The target is a glutaredoxin domain-containing protein from Phaeovulum sp.: MATTKIDIYTRPGCGYCVAAKRLLVQHNLPFKEYDLSIPEHADALHQRAPQARTVPQIFVGALHIGGFDNLNQKLSGRQDKPQ

The starting binder is an antibody Fv with heavy and light variable domains: VH: QVQLVQSGAEVKKPGSSVKVSCKASGGSITYNRISWVRQAPGQGLEWMGWILHKLGLRNYAQKFQGRVIITADESSNTAYMELNSLKSEDTAVYYCAKDLHDPSTYIRTDDDEIKIIWGQGTMVTVSS VL: DIVLTQTPLSLPVSLGDQASISCRSSQSLVDYDGEIYLHWYLQKPGQSPKLLIYKVSNRASGVPDRFSGSGSGTDFTLKISRVEAEDLGVYFCSQEDENDKVTFGAGTKLELK

Co-folded model of the target and the binder:
């Protein structure tokens, strides 16, 4: 059975990375941080999201959520719109 | 101690729908995946889908895509699985399952223990 | 979908026997993080499944050390060093793939001769 896995890819000195981590903590969503100054982490991000050009980048399991704005949109409101 | 308590057994006619509930106590259903798994009599386990309610994320097995709707209600701490257009082949015990993590620990590691709890199961019988 | 093939489907034993159950996947189970999310469950008669072994070889809390898991890539094994009466039931392997989809093996019934 699947476990909840939230991954965030970051760089040192990234303001949006700090904001994203704060948002995850605020919503009680545990995460693992991958510092892109480590080459293995940069290689992994490139494989998982070859089009990503910014930090942070957030994943839930295999699903690429995107950056800070995408995470904030997911957490700031429910999407109950009709089909 | 986290527990999952499911709604009672149901008998349904072909073509109808069923909605099974899964109420958590001792922990929240909003921060973890809630999965639904069924087991036909004398058969193995079949995964139907999961929800991660806090992020509005859902994933369904291809077999059930278009027939299953998995939802959750944070205020009642209850997850739901609705299966539409029932057939006799849908006769099964339906389980919910929840992974456990301590929300006071916001850093995951590769050494984290995996903990999963299951509801008691709900028998759904579809009579022909 | 990834297929998990369990063998045998039925495993008659005497109490005190060693038991070995195989789970083979149709493709490698190594995930993006280098981990293998292959798990073993025991379902005793009339009960819900319970997690026994997670990520190939880790015993869940409260599981006796007579249970061990091993394997890599596509081939996985659950062993019970000395079968006890409370070990009887159906054993399932499960996996989560790189698309967050879950599959189960068909199960192995551990039963008395």
């Amino acid at each position: 059975m699947a476990t909840t896995k939230i991954d965030i890819y970051t760089r040192p000195g990234c303001g949006y990375c700090v904001a994203a981590k704060r948002l995850l903590v605020q919503h009680n969503l545990p995460f693992k941080e991958y510092d892109l100054s480590i080459p293995e982490h940069a290689d992994a991000l490139h494989q998982r999201a070859p089009q990503a050009r910014t930090v942070p980048q957030i994943f839930v399991g295999a699903l690429h959520i995107g950056g800070f704005d995408n995470l904030n949109q997911k957490l700031s409101g429910r999407q109950d719109k009709p089909q | 101690q986290v527990q999952l308590v499911q709604s009672g057994a149901e008998v349904k006619k072909p073509g109808s729908s069923v909605k099974v509930s899964c109420k958590a106590s001792g922990g929240s259903i909003t921060y973890n995946r809630i999965s639904w798994v069924r087991q036909a009599p004398g058969q193995g386990l079949e995964w139907m889908g999961w929800i991660l309610h806090k992020l509005g994320l859902r994933n369904y097995a291809q077999k059930f895509q278009g027939r299953v709707i998995i939802t959750a209600d944070e205020s009642s701490n209850t997850a739901y699985m609705e299966l539409n257009s029932l057939k006799s082949e849908d006769t099964a015990v339906y389980y919910c399952a929840k992974d456990l993590h301590d929300p006071s620990t916001y850093i995951r590691t590769d050494d984290d223990e995996i903990k999963i709890i299951w509801g008691q199961g709900t028998m759904v019988t579809v009579s022909s | 979908d990834i297929v998990l093939t369990q063998t045998p489907l039925s495993l008659p034993v005497s109490l005190g026997d060693q038991a070995s159950i195989s789970c083979r996947s149709s493709q490698s189970l190594v995930d993006y993080d280098g981990e293998i999310y292959l798990h073993w469950y025991l379902q005793k008669p009339g009960q819900s499944p319970k997690l026994l072994i997670y990520k190939v070889s880790n015993r869940a809390s409260g599981v006796p050390d007579r249970f061990s898991g091993s394997g890599s890539g596509t081939d996985f094994t659950l062993k019970i060093s000395r079968v006890e009466a409370e070990d009887l039931g159906v054993y399932f392997c499960s996996q989560e793939d790189e698309n967050d989809k879950v599959t189960f093996g068909a199960g192995t019934k551990l039963e008395l001769k």

Treat every effect on binding described here as a prediction, since structures and outcomes alike are computed rather than measured. Numbering runs sequentially along each chain, not by an antibody scheme. Binder residues are marked heavy or light, and all others belong to the target.

The target's N-terminal segment, M1 to K5, lies between the two antibody chains. Heavy CDR3 follows the stretch from N28 to K32, heavy CDR2 covers a hydrophobic patch including L29, V60 and L75, and light CDR1 faces the charged K5, D7 and R48. Each variant is compared with the reference, the best design so far, which is initially the starting Fv.

The first swap, heavy I116->L, alters a CDR3 side chain resting against target M1. The variant ranks about level with the reference and is set aside. Leucine only grazes M1, suggesting that a close fit here matters little.

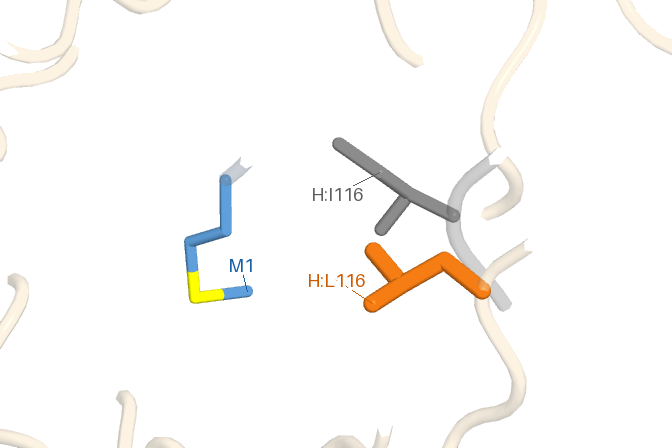
Heavy I116->L beside target M1, with the old side chain gray, the new one orange and the target blue. Throughout, dashed lines are the polar contacts of just the one model drawn; the text counts only contacts that most of the models share.

Next, heavy Y106->W is paired with light Y37->V. The heavy tyrosine lies against V25 and N28, hydrogen-bonds to N28 and pairs its backbone with that of F31, while the light tyrosine touches K5. The ranking hardly moves, and the reference stands. Tryptophan keeps the packing and backbone pairing without the N28 hydrogen bond, and valine merely brushes A2. Neither tyrosine appears essential.

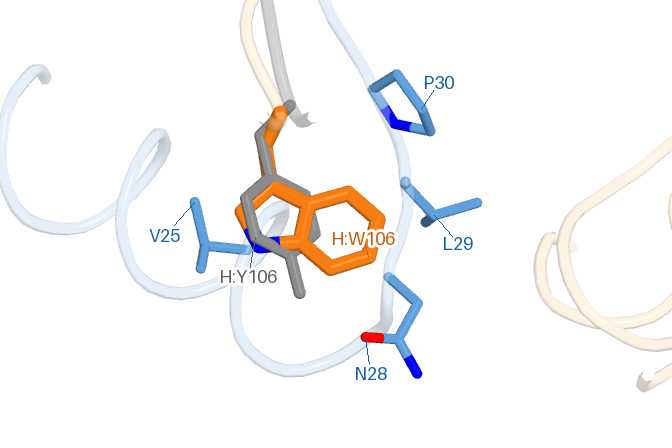
Heavy Y106->W with target V25, N28, L29 and P30.

Heavy R33->L and heavy D110->S come together. The CDR1 arginine hydrogen-bonds to T4 through its backbone, and the CDR3 aspartate forms a salt bridge with K32. This variant scores far above the reference and replaces it. Leucine retains the backbone bond and settles against A2, T3 and T4, whereas serine makes no lasting contact. Light E96 also gains bonds to K5 and the T3 backbone. A compact, uncharged side chain plausibly suits these small N-terminal residues better than arginine, but neither swap is tested alone.

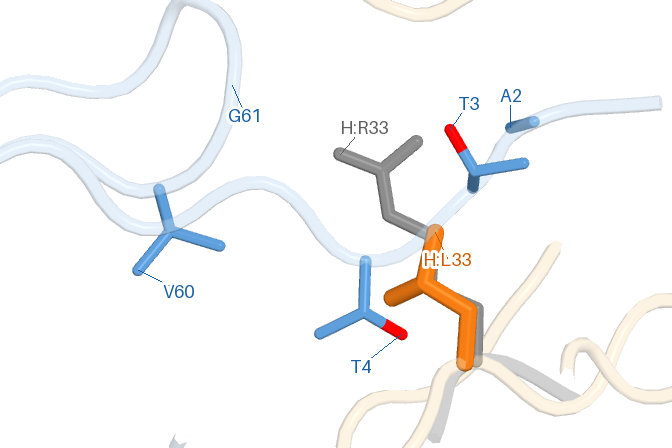
Heavy R33->L with target A2, T3, T4, V60 and G61.

Light Y32->F removes the hydroxyl from a CDR1 tyrosine that hydrogen-bonds to D7 and leans on R48. The result is a near tie, so tyrosine stays. Phenylalanine preserves the R48 contact, which suggests that the D7 bond is dispensable.

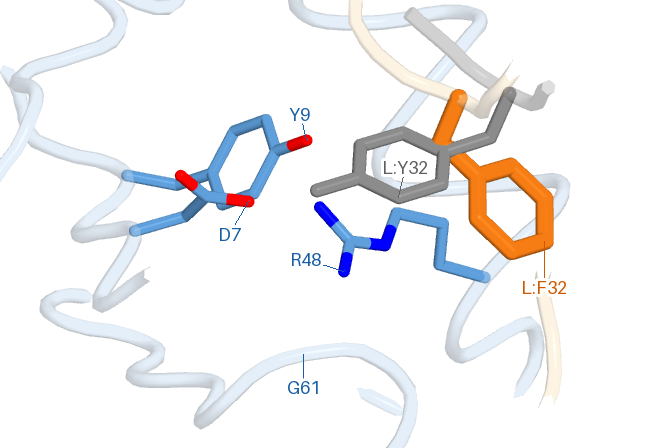
Light Y32->F with target D7, Y9, R48 and G61.

Light Y32->D puts a short acid in place of the same ring and its contacts with D7 and R48. It ranks worse. Aspartate finds no stable partner, although neighboring light D33 picks up K32 and Y34. Given the phenylalanine result, the likely cost is the loss of a ring against R48, perhaps compounded by placing negative charge near D7.

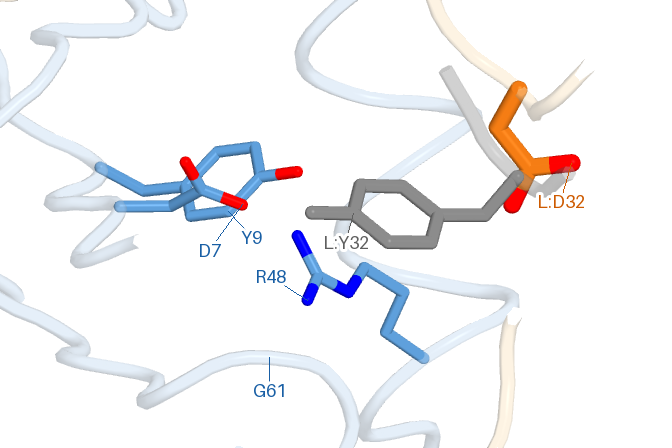
Light Y32->D with target D7, Y9, R48 and G61.

Heavy R108->Y changes a CDR3 residue that runs along K5 and P30 to K32, bonds to the backbones of I6 and F31, and forms a salt bridge with D7. The variant scores below the reference. Tyrosine reproduces much of this but loses the K5 contact and the salt bridge, so arginine's positive charge and flexible reach probably matter.

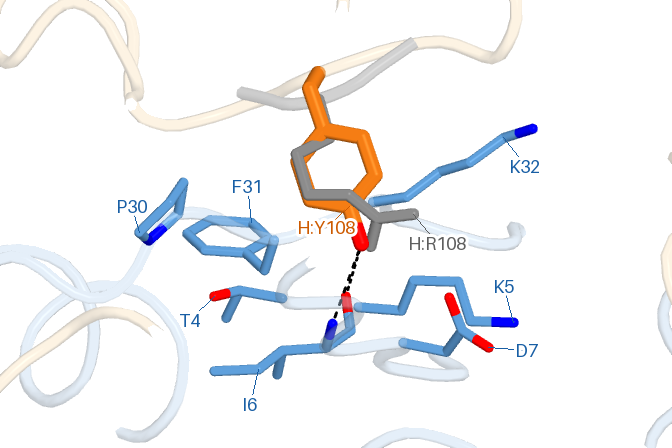
Heavy R108->Y with target T4 to D7 and P30 to K32.

In light CDR3, the swap light D100->L replaces an aspartate that touches G61 and A62 and hydrogen-bonds to the A62 backbone. It ranks better and is carried forward. Leucine lies against K5 and G61, light E98 now pairs backbones with A62, and a salt bridge to K5 passes from light E96 to light D33. Lysine has a long nonpolar stem, and leucine may cover it while a neighbor satisfies the A62 backbone.

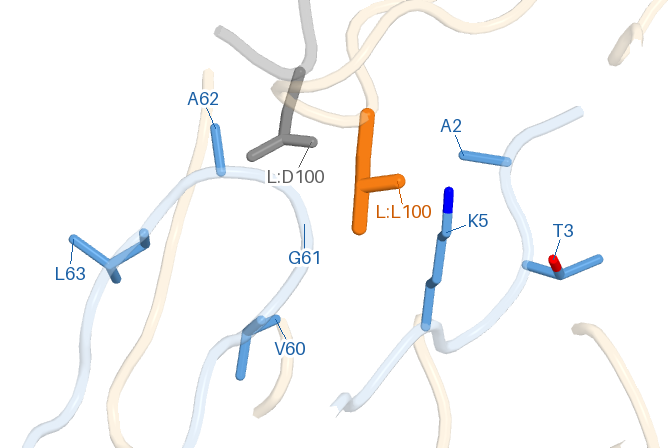
Light D100->L with target residues including K5, G61 and A62.

Another variant combines heavy R108->G with light D31->L. In the current reference, the arginine contacts K5 and P30 to K32 and pairs backbones with F31, while the aspartate forms a salt bridge with K5. Together the swaps rank worse. Glycine makes only glancing contact with E33, and leucine has no persistent partner. Either loss could be responsible, and glycine may also loosen the loop.

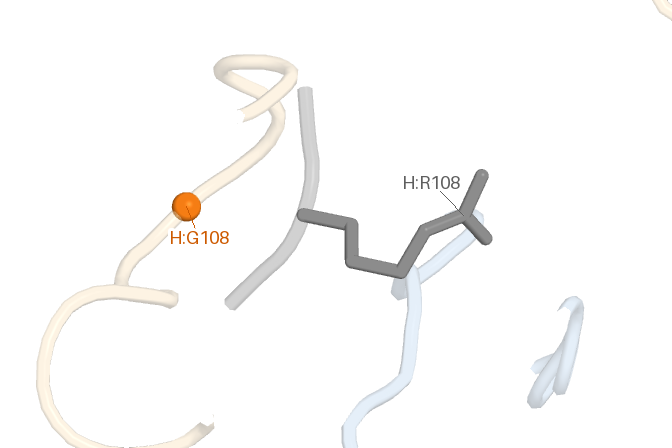
Heavy R108->G, with the old binder laid onto the new pose and no target residue near enough to draw.

Heavy Y106->R is combined with light Y37->Q. The heavy tyrosine engages V25, N28 and the F31 backbone, whereas the light one now scarcely reaches K5. Scoring about even with the reference, the pair is not kept. Arginine maintains the V25 contact and the hydrogen bonds to N28 and F31, and glutamine holds nothing steadily. As with tryptophan, preserved backbone pairing may explain the tolerance.

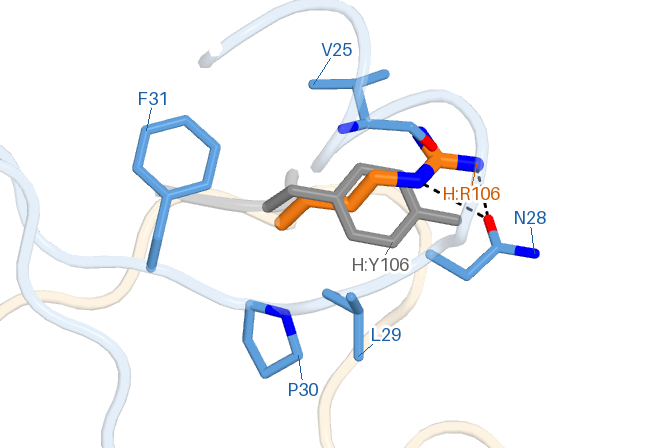
Heavy Y106->R with target V25 and N28 to F31.

Heavy L52->F enlarges a CDR2 side chain that sits against T4. This swap scores below the reference. The ring reaches I6 and L29 as well as T4, but heavy L55 loses its own contact with L29. The added bulk may crowd out that neighbor, so touching more of the target need not mean fitting it better.

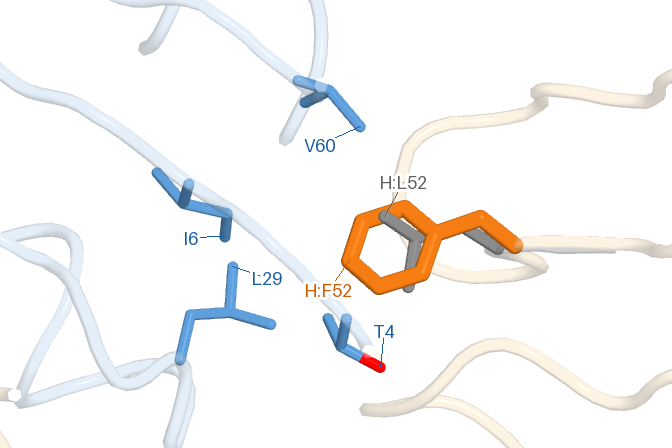
Heavy L52->F with target T4, I6, L29 and V60.

Heavy L55->G removes the CDR2 side chain lying against L29 and L75. The variant ranks far worse. Glycine gains a backbone hydrogen bond with K74, but the hydrophobic contacts vanish and heavy L52 comes away from T4. Because this swap stands alone, it suggests that covering L29 and L75 contributes strongly to predicted binding.

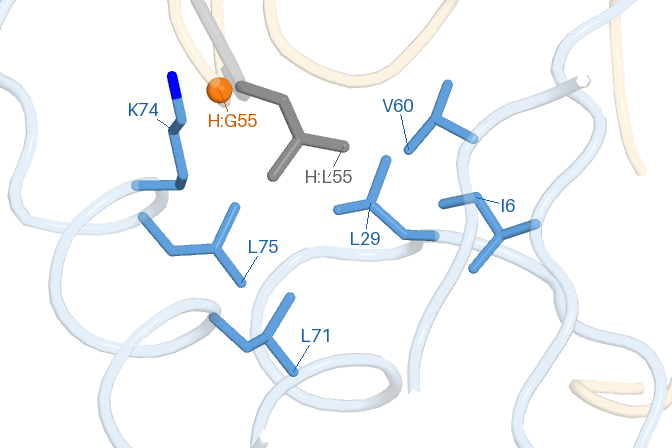
Heavy L55->G with target residues including L29, K74 and L75.

Heavy Y31->N exchanges a CDR1 ring resting on H27 and N28 for a small amide. It scores above the reference and takes its place. Asparagine still touches N28 and adds a hydrogen bond to its backbone, while light Y32 gains one to R48. A short polar group probably matches this exposed backbone better than a bulky ring does.

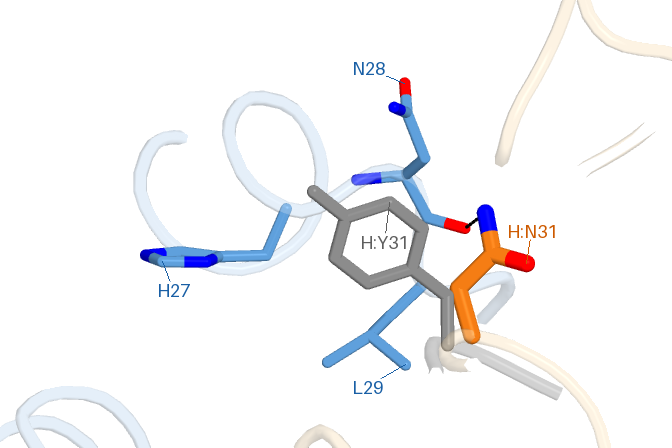
Heavy Y31->N with target H27, N28 and L29.

Heavy L55->D and heavy Y106->E introduce acids together. The leucine covers L29 and L75, and the tyrosine now contacts V25, N28, L29 and F31. The combination scores far below the reference. Aspartate touches only G77, and glutamate keeps V25 but loses the backbone pairing with F31. Heavy K54 also leaves H27 and L29. Uncovering the hydrophobic patch would fit the glycine result at heavy L55, though the blame cannot be divided between the swaps.

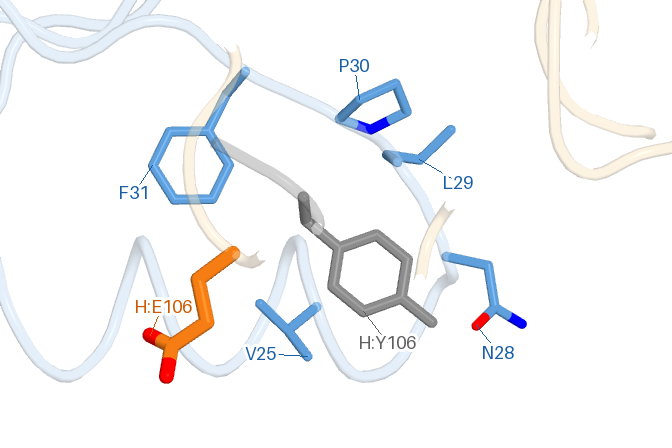
Heavy Y106->E with target V25 and N28 to F31.

Light Y32->F returns in a setting where the tyrosine hydrogen-bonds to K5, D7 and R48 and lies against both basic residues. The ranking is essentially unchanged, and the reference holds. Phenylalanine keeps only the R48 contact, again pointing to the ring as the useful feature.

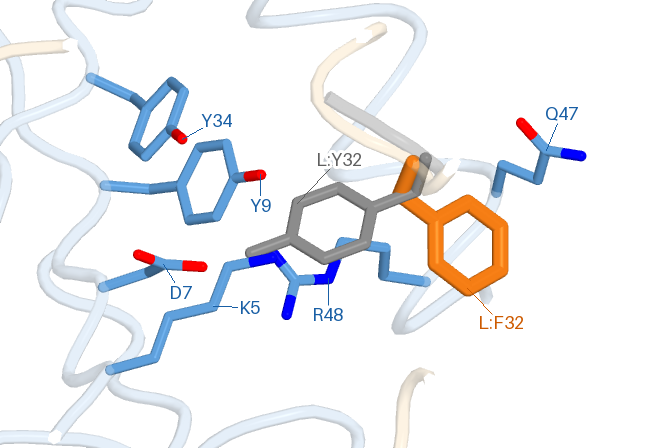
Light Y32->F with target residues including K5, D7 and R48.

Heavy D99->L replaces a CDR3 aspartate that touches T3 and T4 and hydrogen-bonds to both the backbone and side chain of T4. The variant ranks worse. Leucine contacts A2 and T3 but cannot supply those bonds, and light Y32 and light Y37 lose theirs to K5. The likely penalty is leaving the polar groups of T4 without their partner.

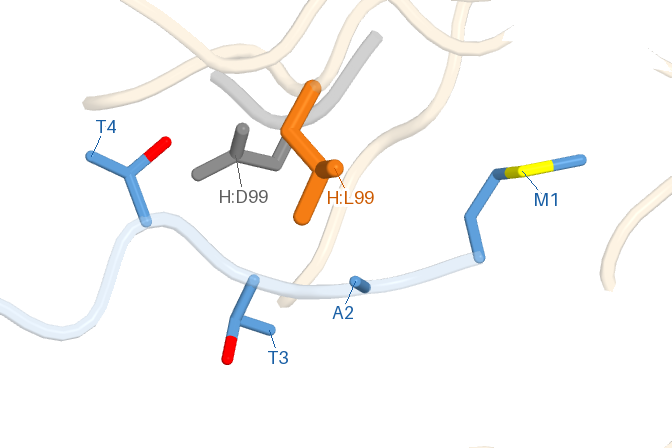
Heavy D99->L with target M1, A2, T3 and T4.

The best design carries heavy Y31->N, heavy R33->L, heavy D110->S and light D100->L. It has a confidently predicted interface and ranks far better than the start: VH: QVQLVQSGAEVKKPGSSVKVSCKASGGSITNNLISWVRQAPGQGLEWMGWILHKLGLRNYAQKFQGRVIITADESSNTAYMELNSLKSEDTAVYYCAKDLHDPSTYIRTSDDEIKIIWGQGTMVTVSS VL: DIVLTQTPLSLPVSLGDQASISCRSSQSLVDYDGEIYLHWYLQKPGQSPKLLIYKVSNRASGVPDRFSGSGSGTDFTLKISRVEAEDLGVYFCSQEDENLKVTFGAGTKLELK

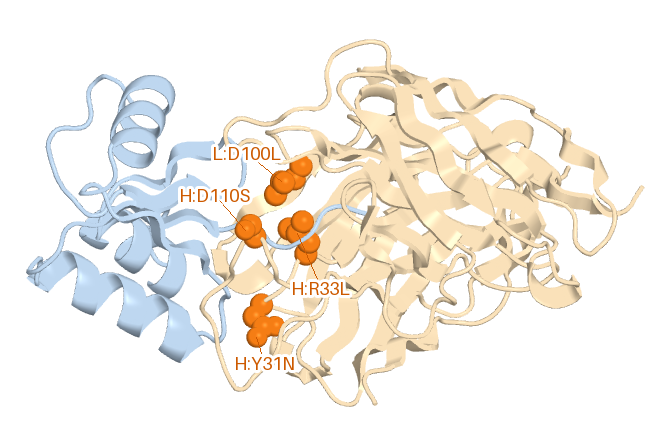
The final complex, with the target pale blue, the binder pale orange and side chains that differ from the start as orange spheres.

Against this target, the predictions favor a binder that surrounds the N-terminal segment with nonpolar side chains while satisfying its polar groups. That means light L100 against K5 and G61, heavy D99 bonded to T4, and probably heavy L33 along A2 to T4, although its benefit is seen only together with heavy S110. They also favor hydrophobic heavy L55 over L29 and L75, small polar heavy N31 at the N28 backbone, long basic heavy R108 near D7, and an aromatic ring at light position 32 against R48.

There is latitude at heavy position 116 and light position 37, and apparently at heavy position 106 while its backbone still pairs with F31. The changes to avoid are stripping the hydrophobic side chain from heavy L55, putting a ring at heavy L52 or heavy R108, placing an acid at light Y32, and trading the hydrogen bonds of heavy D99 for nonpolar contact.